The starting design is a nanobody modelled against an archaeal Roadblock/LAMTOR2 domain-containing protein, resting its three CDR loops on a largely helical face. Every structure here is a prediction, and every effect on binding is computed, not measured.

Target sequence: MTLVEMVRALRDATKAEAAAVINRDGAVVAADLPPSVSQETFSIMCAAILGAGMTASTELRHAAPHRVVLESEDATVLILEVGRRAMLVLVVPPERHSAELDAIVARFVQAAARELD

Starting nanobody: EVQLQASGGGFVQPGGSLRLSCAASGYSVDYVAVGWFRQAPGKEREFVSAILAFTDTDTYYADSVKGRFTISRDNSKNTVYLQMNSLRAEDTATYYCAPVRVRGGRVTPSDYGYWGQGTQVTVSS

Backbone model:
Amino acid sequence: MTLVEMVRALRDATKAEAAAVINRDGAVVAADLPPSVSQETFSIMCAAILGAGMTASTELRHAAPHRVVLESEDATVLILEVGRRAMLVLVVPPERHSAELDAIVARFVQAAARELD
Amino acid sequence: EVQLQASGGGFVQPGGSLRLSCAASGYSVDYVAVGWFRQAPGKEREFVSAILAFTDTDTYYADSVKGRFTISRDNSKNTVYLQMNSLRAEDTATYYCAPVRVRGGRVTPSDYGYWGQGTQVTVSS
């Protein structure tokens, strides 16, 4: 089972609009994105968002965030650490962000971290 | 490449029950959406049931089997099961399990070119 296949399975299970695993430097490891999305631009911007969150928390003398959540009128974007050097980006309609979705995501993150080690 | 192997078929009387197994090898069955399909002689292969990856509860059923069949995953045995109750003659077929994609409630096999070996279910008096 490749990480690309796992990402596709996650997108299906969460009914997500988009799913990707990205290195901290913005390089895409595996993605299942709508064709209209610039993969390179999207991944670099998500990595920058997580990096900024880590920096802001460190300036406040707090631990780095485990995740960043972007909430807008029509979408929720989840950016979560996967292993030591990667992140998951998941885009869902706001109504789908629930405890059930979080449980699905947690199972994926554990599995993906093992594949990246 | 997930390798999935269907087993557990047999002969059963109408109204009886049978449990099919779809065992994964190579990696965890939790990482893949698994679908059951069946094909009777002279008929097209048809969808039966599916369970999504990373969940125990996101399941799909063909209308013809709803309420009679239950799909489940047991990660400790690395296996997906299809519990078939209230079996009818029309359920007679070779049953296959395969990885699937699920989009908009539609279940499609991930690899249309390979189905593996199936397991025969025969429902007869």

Residues are numbered sequentially along each chain, without an antibody numbering scheme. In CDR1, Y27, Y31 and V32 gather around target M1. In CDR2, L52 leans on target A13, and F54 lies against target A9, L10, R107 and F108. The nanobody's D30 and D56 form salt bridges with target R107, while R101 and R103 in CDR3 pair with target D12.

What do V32→I and V102→R do to binding? V32 packs on target M1, and V102 makes a backbone hydrogen bond to target D12. The pair is predicted to impair binding severely, and no reliable pose emerges. Either larger side chain might crowd its site, but their effects cannot be separated.

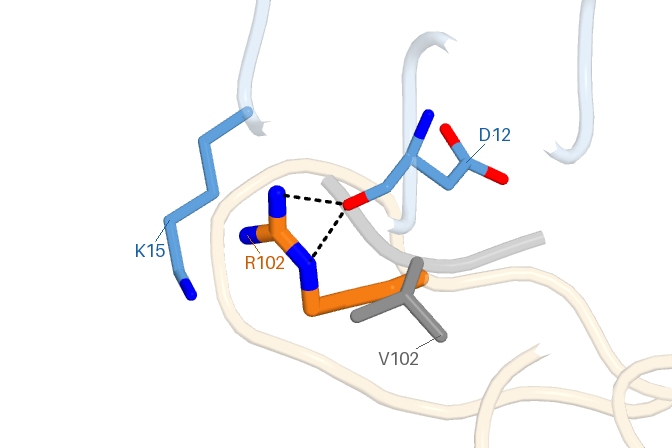
V102→R is shown near target D12 and K15, with the old side chain gray, the new one orange and target residues blue. The close-ups each come from a single predicted structure, whose polar contacts are dashed; the discussion ignores those that don't recur across predictions.

How do V29→I and A33→S change binding? Neither of these CDR1 residues has a steady hold on the target. Together they boost predicted binding, and this mutant becomes the running best. I29 still makes no steady contact, S33 grazes target A9, and D58 gains a salt bridge to target K15. The benefit may be indirect, through a small shift in how the loops sit.

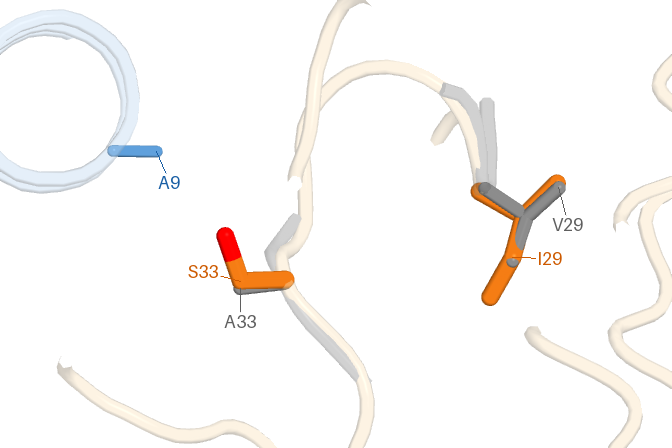
A33→S and V29→I are shown with target A9.

Would a mutant with D30→A and R103→M outcompete the running best? D30 pairs with target R107, and R103 pairs with target D32 while lying near the like-charged R11. No, the prediction is that it would lose. A30 has no steady contact and M103 only brushes target D12, so giving up both salt bridges is a plausible cost.

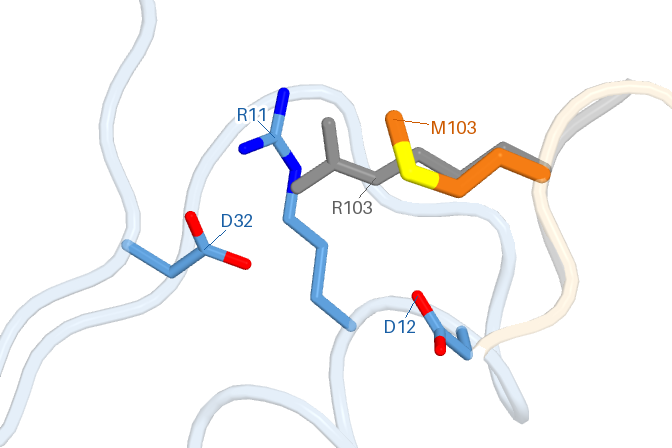
R103→M is shown with target R11, D12 and D32.

Should we expect D30→E and Y112→D to boost binding? D30 has its salt bridge to target R107, and Y112 in CDR3 packs on target E5. No, expect a decline. E30 keeps the bridge, but D112 loses steady contact. An aspartate is probably a poor neighbour for the acidic E5, although the longer side chain at 30 could also contribute.

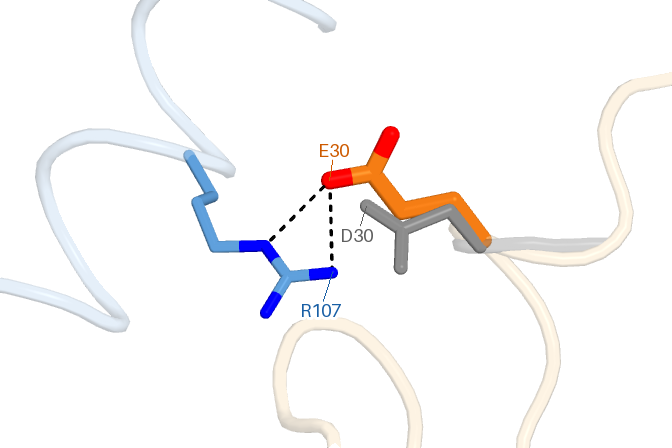
D30→E is shown with target R107.

What happens to binding with D30→Q, Y31→W and L52→W? D30 pairs with target R107, Y31 covers target M1, M6 and A111, and L52 rests on target A13. Predicted binding is badly impaired, with no dependable placement of the nanobody. Glutamine gives up a charge, and the two tryptophans may need more room than this surface offers.

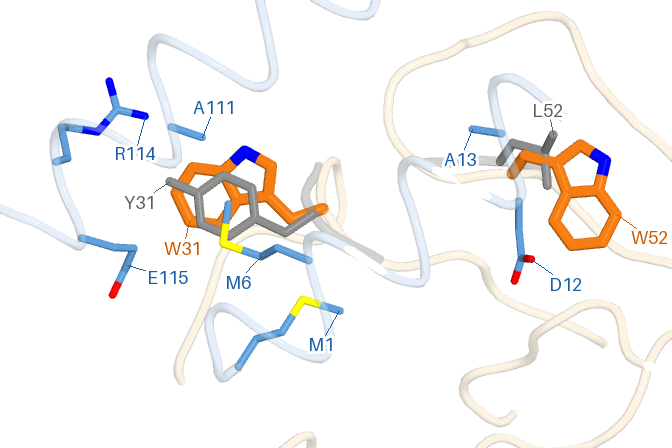
Y31→W and L52→W are shown among target M1, M6, D12, A13, A111, R114 and E115.

How does binding respond to Y31→I and Y112→L? These tyrosines pack on the target, the first on M1, M6 and A111 and the second on E5. Modelled binding stays about as it is, so the running best stands. I31 still reaches target M1 and M6, and L112 still reaches E5. Elsewhere, F54 picks up target I104, while R103 loses its bridge to target D32. Neither aromatic ring appears essential.

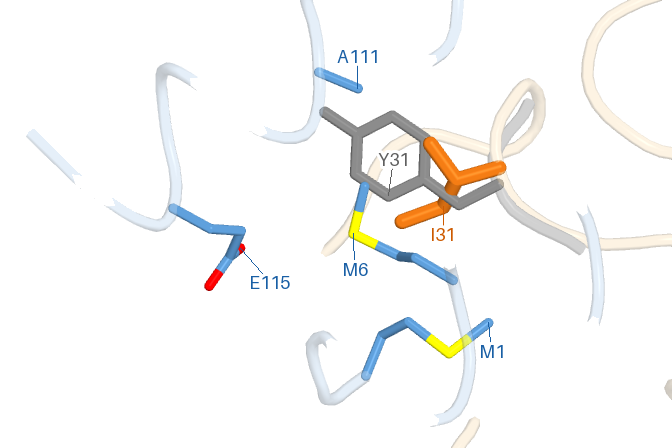
Y31→I is shown with target M1, M6, A111 and E115.

Could F54→L with D58→E beat the running best? F54 lies against target A9, L10, R107 and F108, and D58 pairs with target K15. No, it is predicted to lose by a wide margin. E58 keeps its salt bridge, and L54 keeps a backbone hydrogen bond to target R107, but the leucine packs on A13 and I104 in place of R107 and F108. Y31 also lets go of target M1, and R103 of target D32. A flat ring may fill the site between the helices better than leucine does.

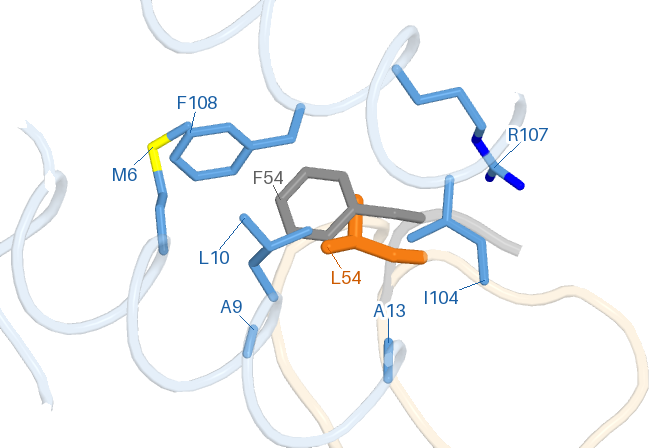
F54→L is shown with target M6, A9, L10, A13, I104, R107 and F108.

Is a boost likely from F54→D and D56→Y? F54 occupies that largely nonpolar site, and D56 forms a salt bridge with target R107. No, expect a steep decline. The model finds no convincing pose, perhaps because the mutant puts a charge among hydrophobic side chains while also removing an established partner of R107.

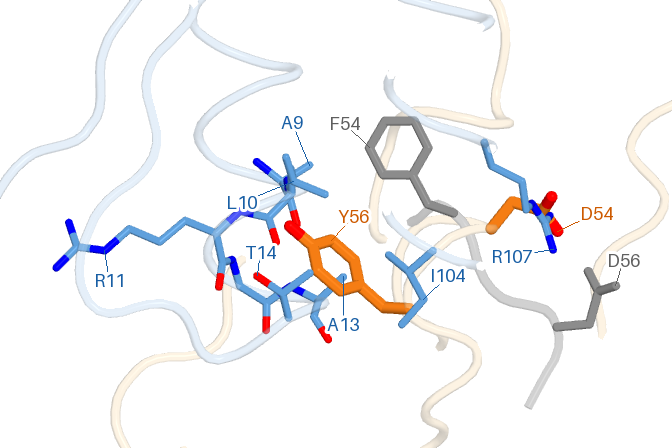
F54→D and D56→Y are overlaid on the earlier pose, near target A9, L10, A13, I104 and R107.

What do L52→D and T57→D do to binding? L52 packs on target A13, and T57 just reaches target E100. They greatly impair predicted binding, leaving the pose unresolved. Both add negative charge near acidic target residues, D12 and E100, so repulsion may compound the loss of leucine's packing.

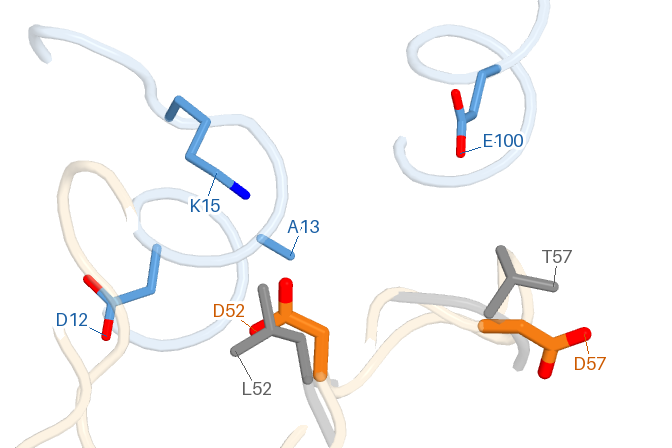
L52→D and T57→D are overlaid on the earlier pose, with target D12, A13, K15 and E100.

How do T55→S and D111→Q alter binding? T55 lightly touches target I104 and R107, while the nanobody's D111 has no steady partner. They sharply erode predicted binding. S55 keeps the same light touches, Q111 stays clear of the target, and D58 loses its bridge to target K15. These modest changes do not explain so large a drop.

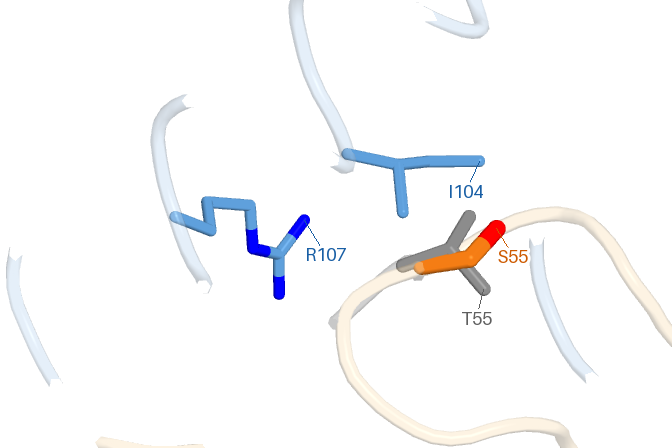
T55→S is shown with target I104 and R107.

Would L52→A with Y112→L outcompete the running best? L52 sits on target A13 and Y112 on target E5. No, it is expected to fall far behind. Neither new residue keeps a steady contact, and the loosening spreads: Y31 leaves target M1, R101 stops packing on target R8, and V102 loses its hydrogen bond to target D12. Since Y112→L was tolerated in another pairing, the shortened side chain at 52 is the likelier cause.

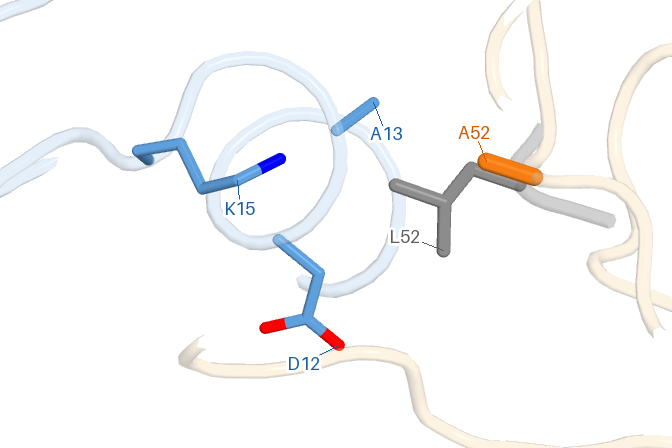
L52→A is shown with target D12, A13 and K15.

Should we expect a boost from Y27→N, Y31→K and F54→L? Both tyrosines touch target M1, Y31 also meets M6 and A111, and F54 packs between the target's helices. No, a large decline is predicted, with no trustworthy pose. Removing three aromatic rings at once probably strips away too much packing, though no single substitution can be blamed.

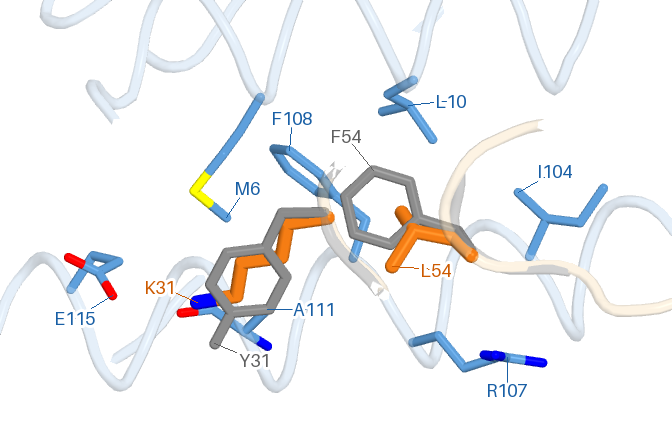
F54→L and Y31→K are overlaid on the earlier pose, near target M6, L10, R107, F108 and A111.

What is the effect of R101→W and Y112→I? R101 forms salt bridges with target D12 and D32 but presses against the like-charged R8, and Y112 packs on target E5. The substitutions enhance predicted binding, and both pass into the new running best. W101 packs on target E5, R8 and A9, while I112 touches M1 as well as E5. T57 gains a hydrogen bond to target E100, and R103 gains one to the backbone of target R8. Broader packing and less repulsion at 101 may outweigh the lost bridges.

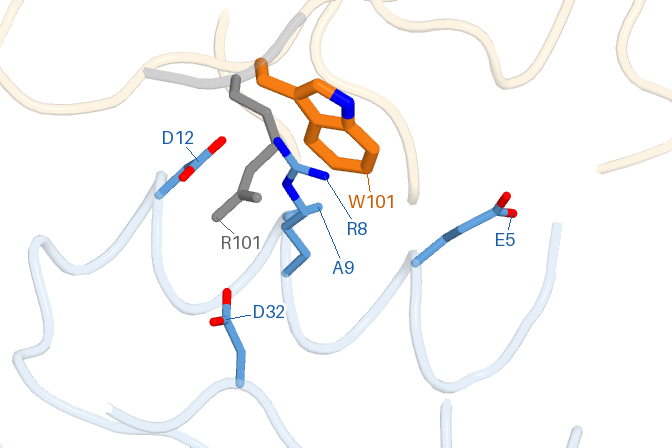
R101→W is shown with target E5, R8, A9, D12 and D32.

How do D30→Y and R103→T affect binding? D30 pairs with target R107, while R103 now bridges to target D12 and D32, packs on R11 and hydrogen-bonds to R8. Predicted binding erodes drastically, and the nanobody finds no reliable position. With tryptophan at 101, this mutant has no arginine left at either position that paired with the two aspartates, which may make the loss especially costly.

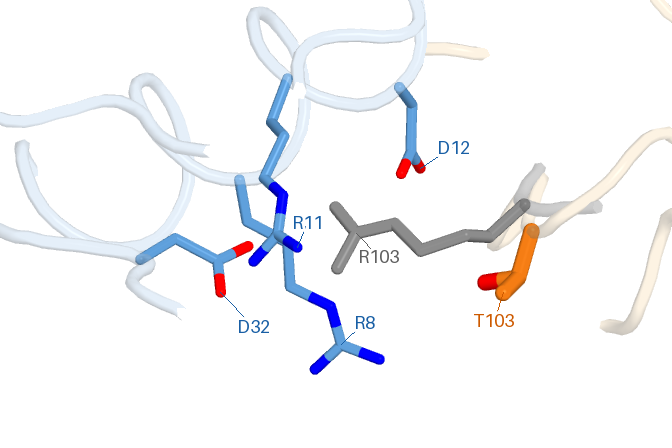
R103→T is overlaid on the earlier pose, with target R8, R11, D12 and D32.

Would Y31→D, D58→V and W101→R together outcompete the running best? Y31 packs on target M1, M6 and A111 and hydrogen-bonds to R114, D58 pairs with target K15, and W101 lies on target E5, R8 and A9. Yes, the prediction is that they would, and all three enter the running best.

D31 packs only on target M6, V58 brushes target A13, E100 and I104, and the restored R101 again bridges to target D12 and D32. F54 now reaches target M6 and V102 packs on D12, although R103 gives up its hold on R8, R11 and D12. Removing an acid near target E100 may help, as may a closer fit around F54, but the credit belongs to the trio. Evidently neither the tryptophan nor the K15 bridge is required in the model.

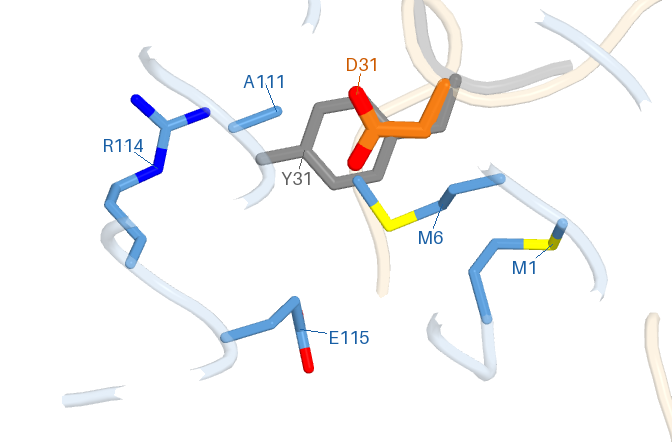
Y31→D is shown with target M1, M6, A111, R114 and E115.

Are T55→F and V58→L likely to boost binding? T55 now packs on target I104, and V58 skims target A13, E100 and I104. No, expect a steep fall, with no credible pose. Both replacements are larger, and CDR2 may have little spare room against these helices.

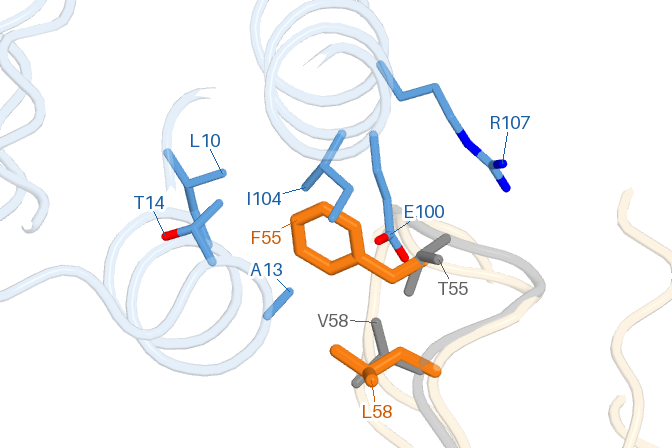
T55→F and V58→L are overlaid on the earlier pose, near target L10, A13, E100, I104 and R107.

What do S33→I and V102→S do to binding? S33 grazes target A9, and V102 both packs on target D12 and hydrogen-bonds to it through the backbone. They severely impair predicted binding, and the pose becomes uncertain. Isoleucine may crowd A9, while serine keeps the backbone but loses valine's nonpolar surface.

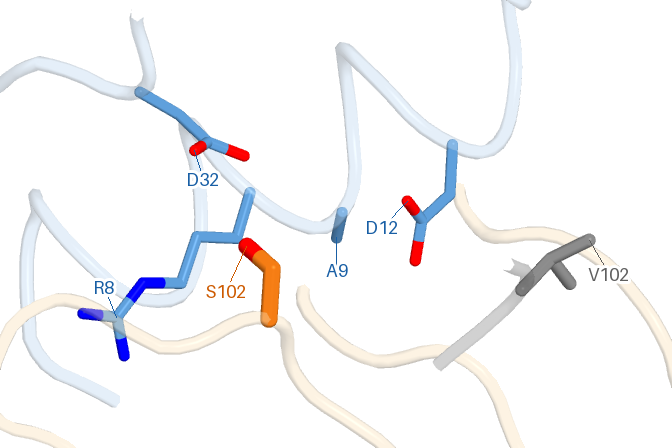
V102→S is overlaid on the earlier pose, with target R8, A9, D12 and D32.

How do D31→G and T55→I change binding? D31 packs on target M6 and T55 on target I104. They erode predicted binding heavily, leaving no well-defined pose. Glycine removes a side chain and may loosen CDR1, while isoleucine replaces threonine's hydroxyl with extra bulk. Smaller and larger residues at 55 have both fared poorly, which suggests a specific fit, though each came with another substitution.

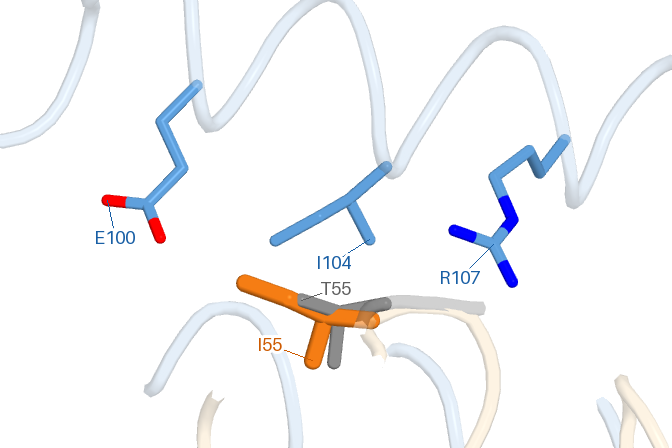
T55→I is shown with target E100, I104 and R107.

The best design overall carries V29→I, Y31→D, A33→S, D58→V and Y112→I, with R101 back as it began. Its interface is modelled with confidence, and its predicted binding is far better than that of the starting design.

Final nanobody: EVQLQASGGGFVQPGGSLRLSCAASGYSIDDVSVGWFRQAPGKEREFVSAILAFTDTVTYYADSVKGRFTISRDNSKNTVYLQMNSLRAEDTATYYCAPVRVRGGRVTPSDIGYWGQGTQVTVSS

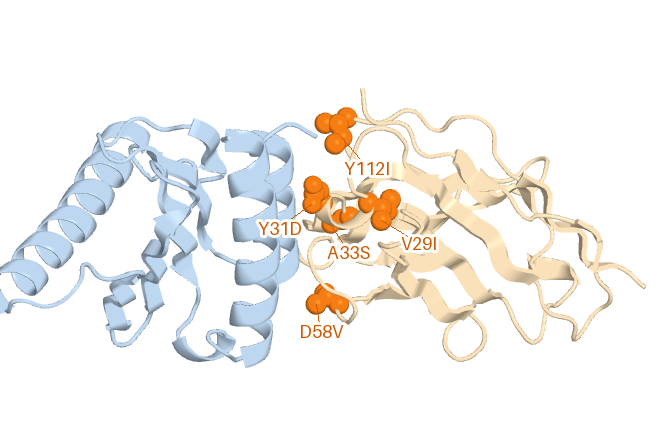
The final complex shows the target in pale blue and the nanobody in pale orange, with side chains that differ from the start as orange spheres.

For this target, the predictions favor a nonpolar core with well-matched charges around it. At the core, the nanobody's F54 sets an aromatic ring against target M6, A9, L10, R107 and F108, flanked by leucine at 52 on target A13 and threonine at 55 on target I104. Target M1 is covered by V2, Y27, V32 and I112, the last also packing on target E5. Position 31 can do without its ring, and position 58 without its acid.

Around that core, the predictions favor aspartates at 30 and 56 facing target R107, and a hydrogen bond from T57 to target E100. They also favor valine at 102 against target D12 and an arginine within reach of target D12 and D32, a role R101 fills in the final design.

The predictions argue against shrinking or charging 52 and 54, adding bulk at 52 or 55, placing new acids beside target E5 or E100, and stripping salt bridges from both sides of the interface at once. Because every mutant combines substitutions, each of these single-position preferences remains an inference.